Interviewer: The binder covers a helical surface on a flagellar biosynthesis/type III secretory pathway chaperone from Celerinatantimonas.

The target sequence is: MLESLLTQQQQLLEKLMQALQEEQQVLAERNIDGINAIAQQKNILLEQLNENDHLIEAHPKRQLLTSEPQLIAKRKQLTKMLSVCQQANTINGRIIKASSEEVEKLAHQMNHLMQQTSMTYDKAGRQHTASRHGKSFKA

The starting nanobody, numbered sequentially, is: QVQLVESGGGLVQAGGSLRLSCAASGIDISSLDMAWYRQDPGKQRALVARITSGGSTDYDDSVKGRFTISRDNAKNTVHLQMNSLKPEDTAVYYCNAFTYLRDEHYWGQGTQVTVSS

Backbone model:
């Protein structure tokens, strides 16, 4: 079952890569509704990736990811795919930066999700005040 | 971002006890292997105690019977109970988390333990 979890992770990363490519198109078209829809799709995929990461790390045979050559190769492939997604998201973030505070906020949240299993907004949390994100970052 | 923060170090007389704590944020440790390492001046970090996500433990021979590693997944913390301390236990102690999917270690800042004779 460990191999099936790794295959699922690959499929989720492929979907994320496709979403990031589509995001580049809707940004070029300045399609606000499309930008919001892609952001939602990306969040769902990141949540699924994070959940699947936890299943892999809790797997009884997870040690094979560091000892079995076939699984080491697959793990390295997945790490590379994530790096490509992070690079694409950085490119899209640069495009968004000149647009609006709202779009910039979504790009910032996406970077945090790709790099972490949880955000520290926390506590129970929800990050939610416009004054918090605006005031803190402008000072 | 993943952060591990150690606490509980300090100065203690030989024969005494200390309890080190490691609080994790930005990651759920319940599925991770956790460990304590020590570092002596001029040497590489050495494993002191390890606890798997399933609760299995492994100790360096020099601390068996005196140190106990434990985890509290609900509080996202790991502890090292250090009993019958000796001057040779003096070192900087580091909390460590390991992820198999990334083949990657996360480290805390370290906490000084000093055992006087």
């Amino acid at each position: 079952m460990l191999e099936s979890l790794l295959t699922q992770q690959q499929q989720l990363l492929e979907k994320l890569m496709q979403a990031l490519q589509e995001e580049q198109q809707v940004l070029a078209e300045r399609n606000i509704d499309g930008i919001n829809a892609i952001a939602q799709q990306k969040n769902i995929l990141l949540e699924q990736l994070n959940e699947n990461d936890h299943l892999i790390e809790a797997h009884p045979k997870r040690q094979l990811l560091t000892s079995e050559p076939q699984l080491i190769a697959k793990r390295k492939q997945l790490t590379k795919m994530l790096s490509v997604c992070q690079q694409a998201n950085t490119i899209n973030g640069r495009i968004i930066k000149a647009s609006s505070e709202e779009v910039e906020k979504l790009a910032h949240q996406m970077n945090h999700l790709m790099q972490q299993t949880s955000m520290t907004y926390d506590k129970a949390g929800r990050q939610h005040t416009a004054s918090r994100h605006g005031k803190s970052f402008k000072a | 971002q993943v952060q591990l923060v150690e606490s509980g170090g300090g100065l203690v007389q030989a024969g005494g006890s200390l309890r080190l704590s490691c609080a994790a944020s930005g990651i759920d440790i319940s599925s991770l292997d956790m460990a304590w390492y020590r570092q002596d001046p001029g040497k590489q970090r050495a494993l002191v105690a390890r606890i798997t996500s399933g609760g299995s433990t492994d100790y360096d021979d020099s601390v068996k019977g005196r140190f106990t590693i434990s985890r509290d997944n609900a509080k996202n913390t790991v502890h090292l109970q250090m009993n019958s301390l000796k001057p040779e236990d003096t070192a900087v102690y580091y909390c460590n988390a390991f992820t198999y999917l990334r083949d990657e270690h996360y480290w805390g800042q370290g906490t000084q333990v000093t055992v006087s004779s």

What holds them together?

Designer: Every structure and effect on binding here is a computed estimate, not a measurement. Binder S31, L32, T99, Y100 and L101 gather around target E57. Binder D33, R102 and D103 form salt bridges with target R62, D53 and R75, respectively.

Interviewer: How does S30R with D58N rank against this starting baseline?

Designer: The baseline is predicted to bind more strongly. Neither binder S30 in CDR1 nor D58 in CDR2 has a steady target contact, and the variant has no reliable pose, so contacts don't explain the loss.

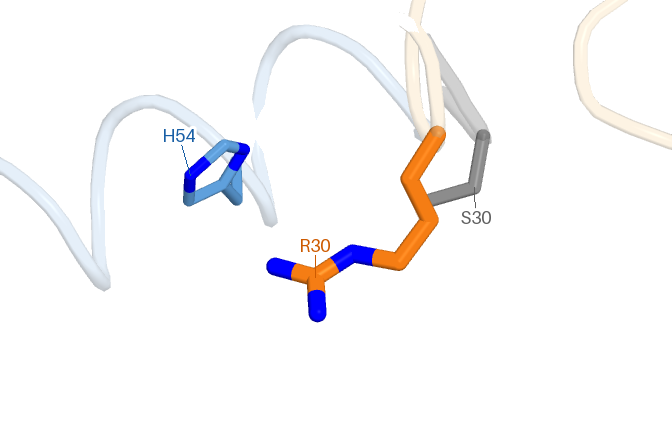
Binder edit S30R near target H54, with old side chains gray, new ones orange and target residues blue. Here and below, any dashes link polar atoms that lie close in one sampled model; some don't hold up in repeat predictions, and the text doesn't count them.

Interviewer: Does S31Y with L101A outperform the baseline?

Designer: No, it underperforms badly in the prediction, with no dependable pose. Binder L101 in CDR3 rests against target D53, I56 and E57, and alanine probably leaves that space unfilled. Tyrosine may also crowd target E57.

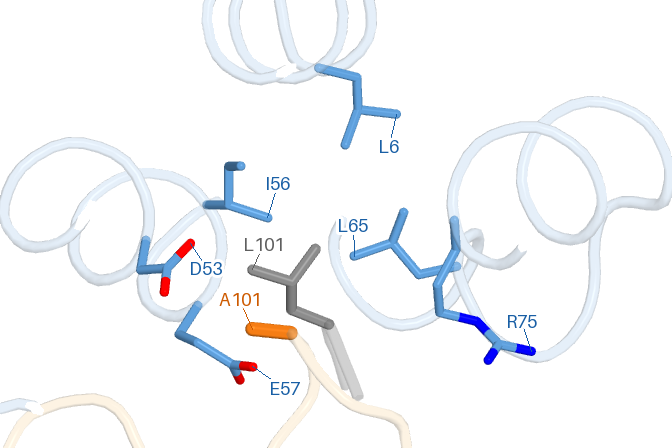
Binder edit L101A with target I56, E57 and L65.

Interviewer: What is the effect of S30R with S31N?

Designer: Positive, as modelled, and this becomes the baseline. The pose shifts, and binder R30 gains a salt bridge to target E51 and a backbone hydrogen bond to H54. Binder N31 trades packing on target E57 for hydrogen bonds to N50 and the H54 backbone. S30R lost alongside D58N, so its partner edit seems to matter.

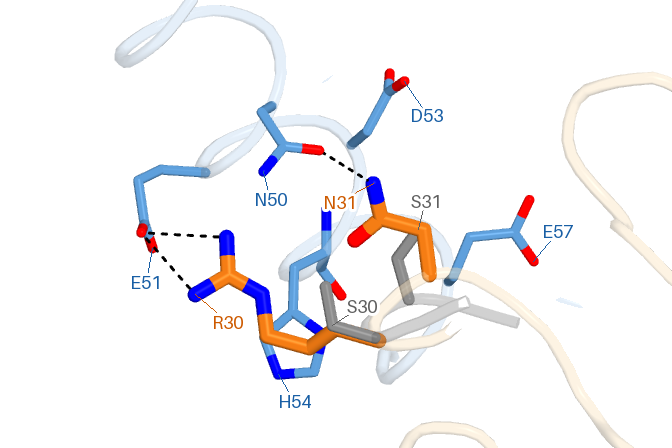
Binder edits S31N and S30R with target N50, E51 and H54.

Interviewer: Is D33N with L101I an improvement?

Designer: No, a large predicted regression, without a trustworthy pose. Asparagine lacks the charge that pairs binder D33 with target R62, and isoleucine, branching near the backbone, may fit poorly against target I56.

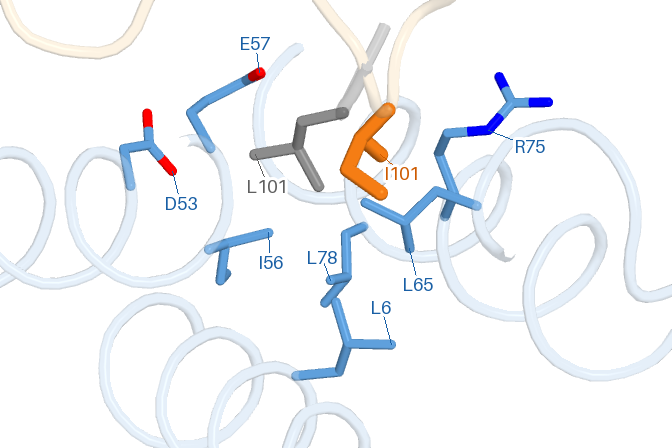
Binder edit L101I with target I56, E57 and L65.

Interviewer: Which binds more strongly, the baseline or F98Y with L101M?

Designer: The variant appears stronger in the model and takes over as baseline. Binder L101 packs on target I56, whereas M101, in a shifted pose, also reaches L6, E57, L65, R75 and L78. Flexible methionine plausibly suits this largely hydrophobic pocket. Binder position 98 only grazes target T66 either way, though neither edit is tested alone.

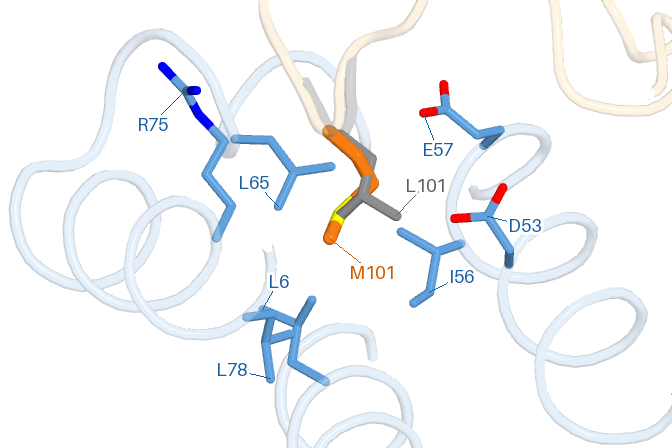
Binder edit L101M with target L6, I56, L65 and L78.

Interviewer: Does R30G with D33T beat the baseline?

Designer: No, predicted binding is far weaker, and no clear pose emerges. The edits remove the charges that pair with target E51 and R62, which is the likely cost.

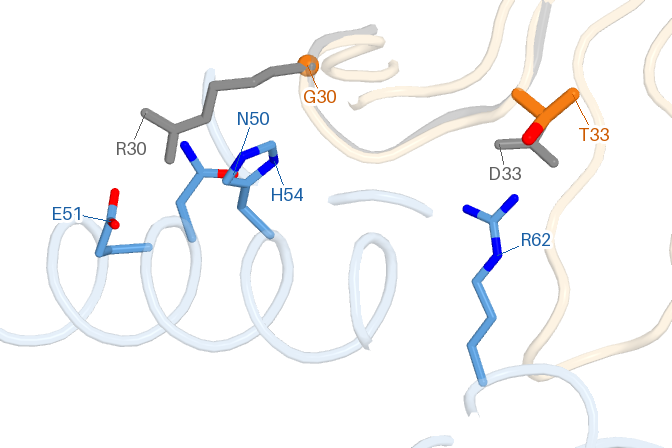
Binder edits R30G and D33T with target E51, H54 and R62.

Interviewer: What do R30Y and D103T do?

Designer: The computed effect is strongly negative, leaving the pose uncertain. Tyrosine cannot replace binder R30's salt bridge to target E51, nor threonine binder D103's to target R75. Either loss could be responsible.

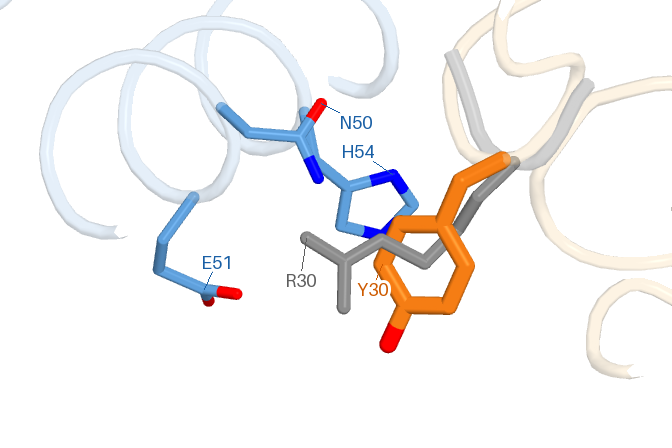
Binder edit R30Y with target N50, E51 and H54.

Interviewer: Do I27L, L32F, T99Q and Y106K together improve binding?

Designer: No, they bring a large predicted setback. The binder sits differently: Q99 loses threonine's hydrogen bond to target E57 and merely brushes L46 and N50, while binder F32 skims target N50. Glutamine may be too long here. Binder positions 27 and 106 stay off the target.

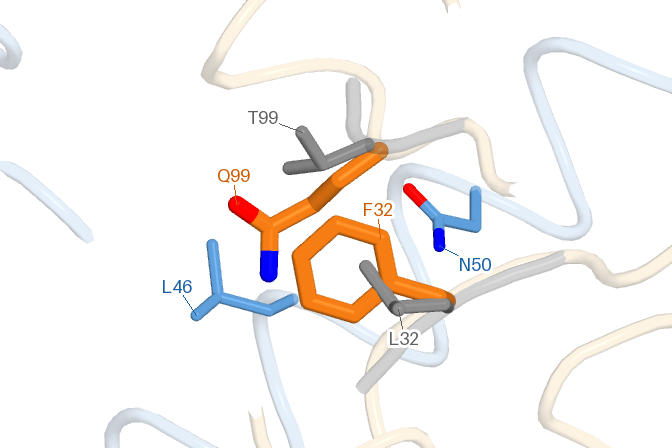
Binder edits T99Q and L32F with target L46 and N50.

Interviewer: Where does the design with L32F, Y100T, R102Y and D103E rank?

Designer: Below the baseline in predicted strength. Binder Y102 gains hydrogen bonds to target Q9 and D53, E103 keeps the bridge to target R75, and F32 hardly touches. But binder T100 gives up tyrosine's packing on target R62 and Q63, and the shifted pose puts binder D33 near the like-charged target E57. Those costs may outweigh the gains.

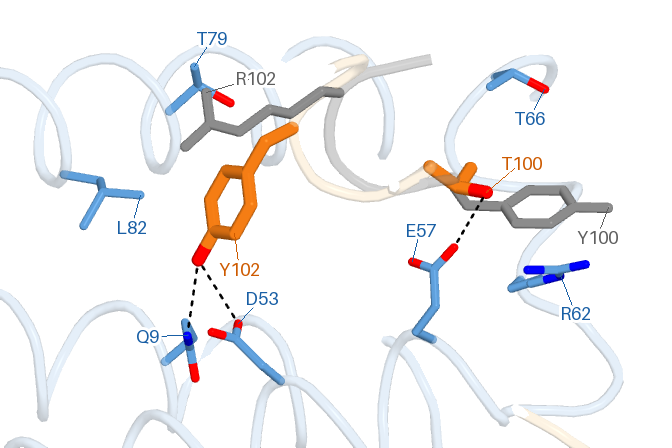
Binder edits Y100T and R102Y with target Q9, D53, E57 and R62.

Interviewer: Does T99S with D103E outperform the baseline?

Designer: No, they are predicted to perform alike, so the baseline stays. Despite a shift in pose, binder S99 keeps the hydrogen bond to target E57, and binder E103 the salt bridge to target R75. Preserving the hydroxyl and the charge seems sufficient.

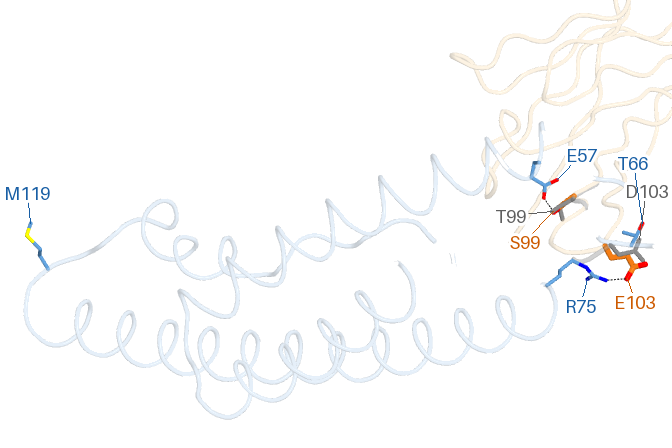
Binder edits D103E and T99S with target E57, T66 and R75.

Interviewer: What is the effect of D28T, M34V, G54A and T99S?

Designer: Positive in the prediction, and all four enter the baseline. Binder T28 and S99 keep their hydrogen bonds to target N50 and E57, and binder V34 makes no steady contact. In CDR2, binder A54 now grazes target A58, while binder S53 swaps a hydrogen bond for packing on target E57 and A58. These small changes don't clearly explain the gain.

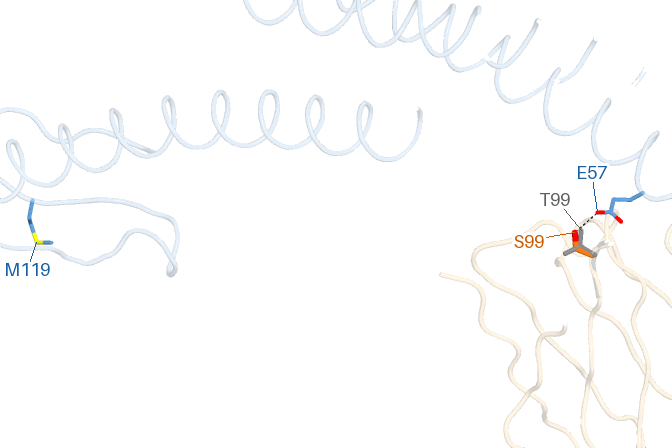
Binder edit T99S with target E57 and M119.

Interviewer: Is combining D33T, S53G, Y98N and Y100F an improvement?

Designer: No, the model shows a steep decline and no settled pose. The charge facing target R62 is gone, as is the side chain against target E57 and A58. Binder positions 98 and 100 lose a ring and a hydroxyl, respectively, so the blame is hard to assign.

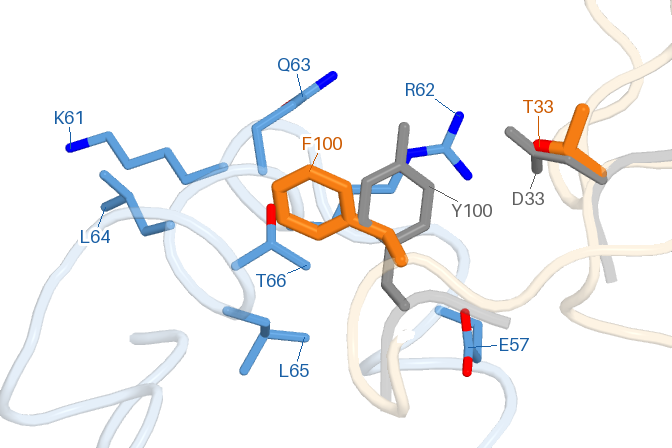
Binder edits Y100F and D33T with target E57, R62 and Q63.

Interviewer: How does R102G with D103L compare with the baseline?

Designer: The baseline is expected to bind far more strongly, and the variant cannot be placed reliably. Binder R102 has only glancing contact with target R75, and binder D103 now just packs on target T66. Glycine may loosen the loop, and leucine may suit these polar surroundings poorly.

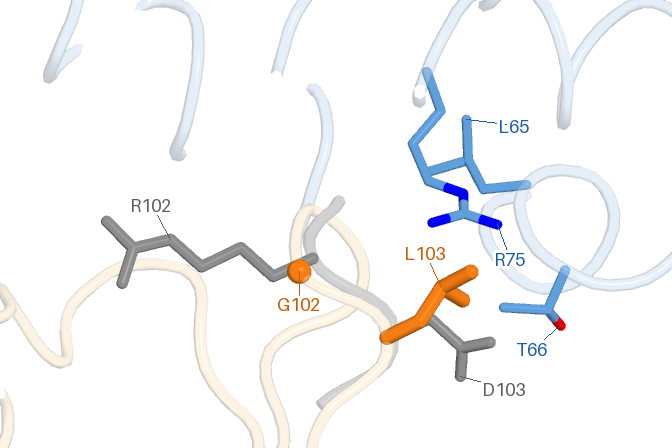
Binder edits D103L and R102G with target L65, T66 and R75.

Interviewer: Does R30E with Y98D do better than the baseline?

Designer: No, it is predicted to do worse. Binder E30 still rests on target H54 but loses arginine's hydrogen bond to it and the salt bridge to target E51, which probably now repels it. Binder D98 loses the light touch on target T66.

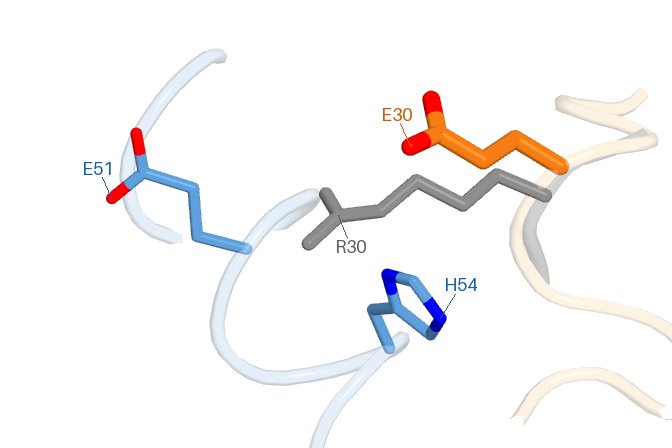
Binder edit R30E with target E51 and H54.

Interviewer: What comes of N31S, Y100F, M101Y and D103E?

Designer: A sharply negative prediction, with no credible pose. Serine may not span binder N31's hydrogen bonds to target N50, D53 and H54, and a rigid tyrosine may not fit methionine's pocket. Y100F could contribute, while D103E is tolerated in an earlier design.

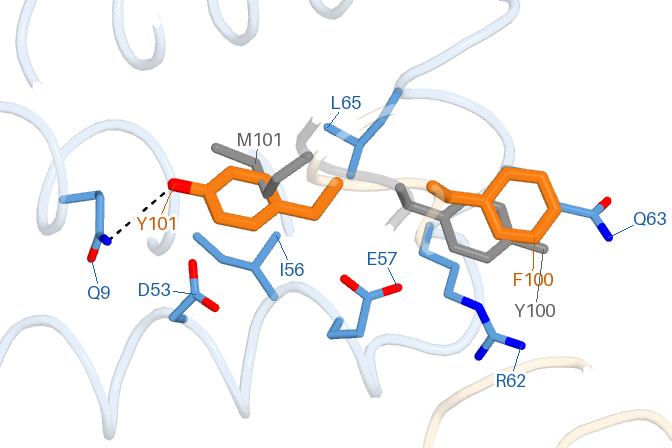
Binder edits M101Y and Y100F with target I56, E57, R62 and L65.

Interviewer: Does S53W with Y100D improve binding?

Designer: No, it is a major computed regression, and the pose is unresolved. Tryptophan may be too bulky where binder S53 meets target E57 and A58. Aspartate removes the ring lying on target R62 and Q63 and puts negative charge near E57.

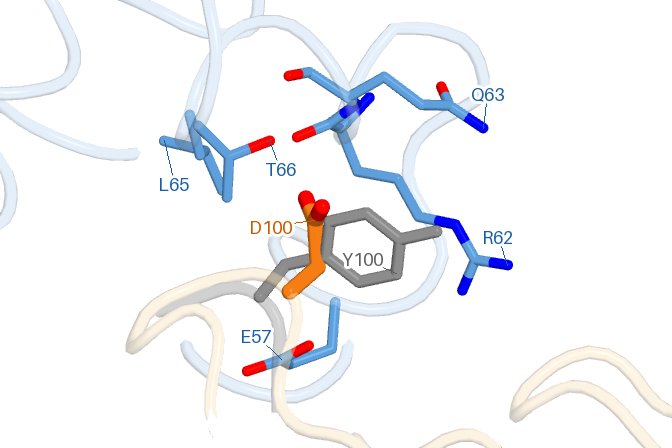
Binder edit Y100D with target E57, R62 and Q63.

Interviewer: Which ranks higher, the baseline or D33H with Y100H?

Designer: The baseline, by a wide predicted margin, and the variant finds no convincing pose. Histidine cannot supply binder D33's negative charge for target R62, and its smaller ring may not match binder Y100's packing.

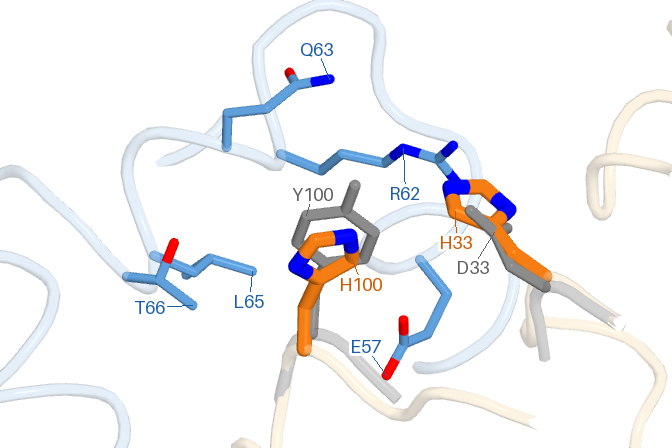
Binder edits Y100H and D33H with target E57, R62 and Q63.

Interviewer: Which design is best overall?

Designer: The one carrying D28T, S30R, S31N, M34V, G54A, F98Y, T99S and L101M. It has a confidently modelled interface and far better predicted binding than the start.

Its sequence is: QVQLVESGGGLVQAGGSLRLSCAASGITIRNLDVAWYRQDPGKQRALVARITSAGSTDYDDSVKGRFTISRDNAKNTVHLQMNSLKPEDTAVYYCNAYSYMRDEHYWGQGTQVTVSS

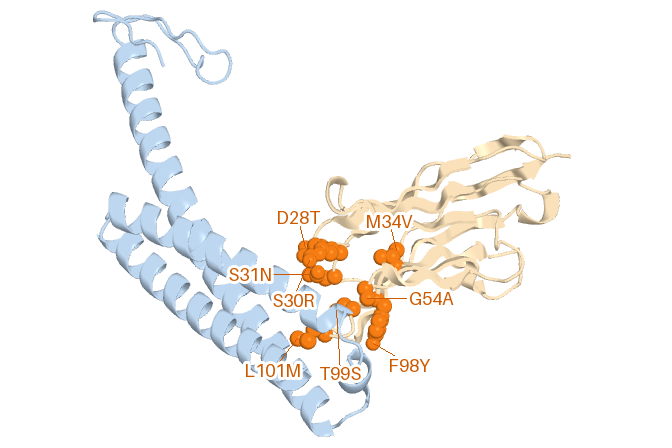
The whole final complex, with the target pale blue, the binder pale orange and side chains that differ from the start as orange spheres.

Interviewer: What does this target want from a binder?

Designer: In CDR1, the predictions favor arginine at binder position 30 for target E51 and H54, asparagine at 31 for target N50, D53 and H54, and aspartate at 33 for target R62. In CDR2, a small serine at binder 53 sits against target E57 and A58.

In CDR3, they favor serine or threonine at binder 99 to hydrogen-bond with target E57, which the backbone at binder 100 and 101 also holds. They prefer tyrosine at 100 against target R62 and Q63, methionine at 101 among target L6, I56, L65 and L78, and an acidic side chain at binder 103 beside target T66.

They disfavor removing the charges at binder 30, 33 or 103, replacing Y100, and putting alanine, isoleucine or tyrosine at 101. Because the edits always come in groups, each preference is an inference.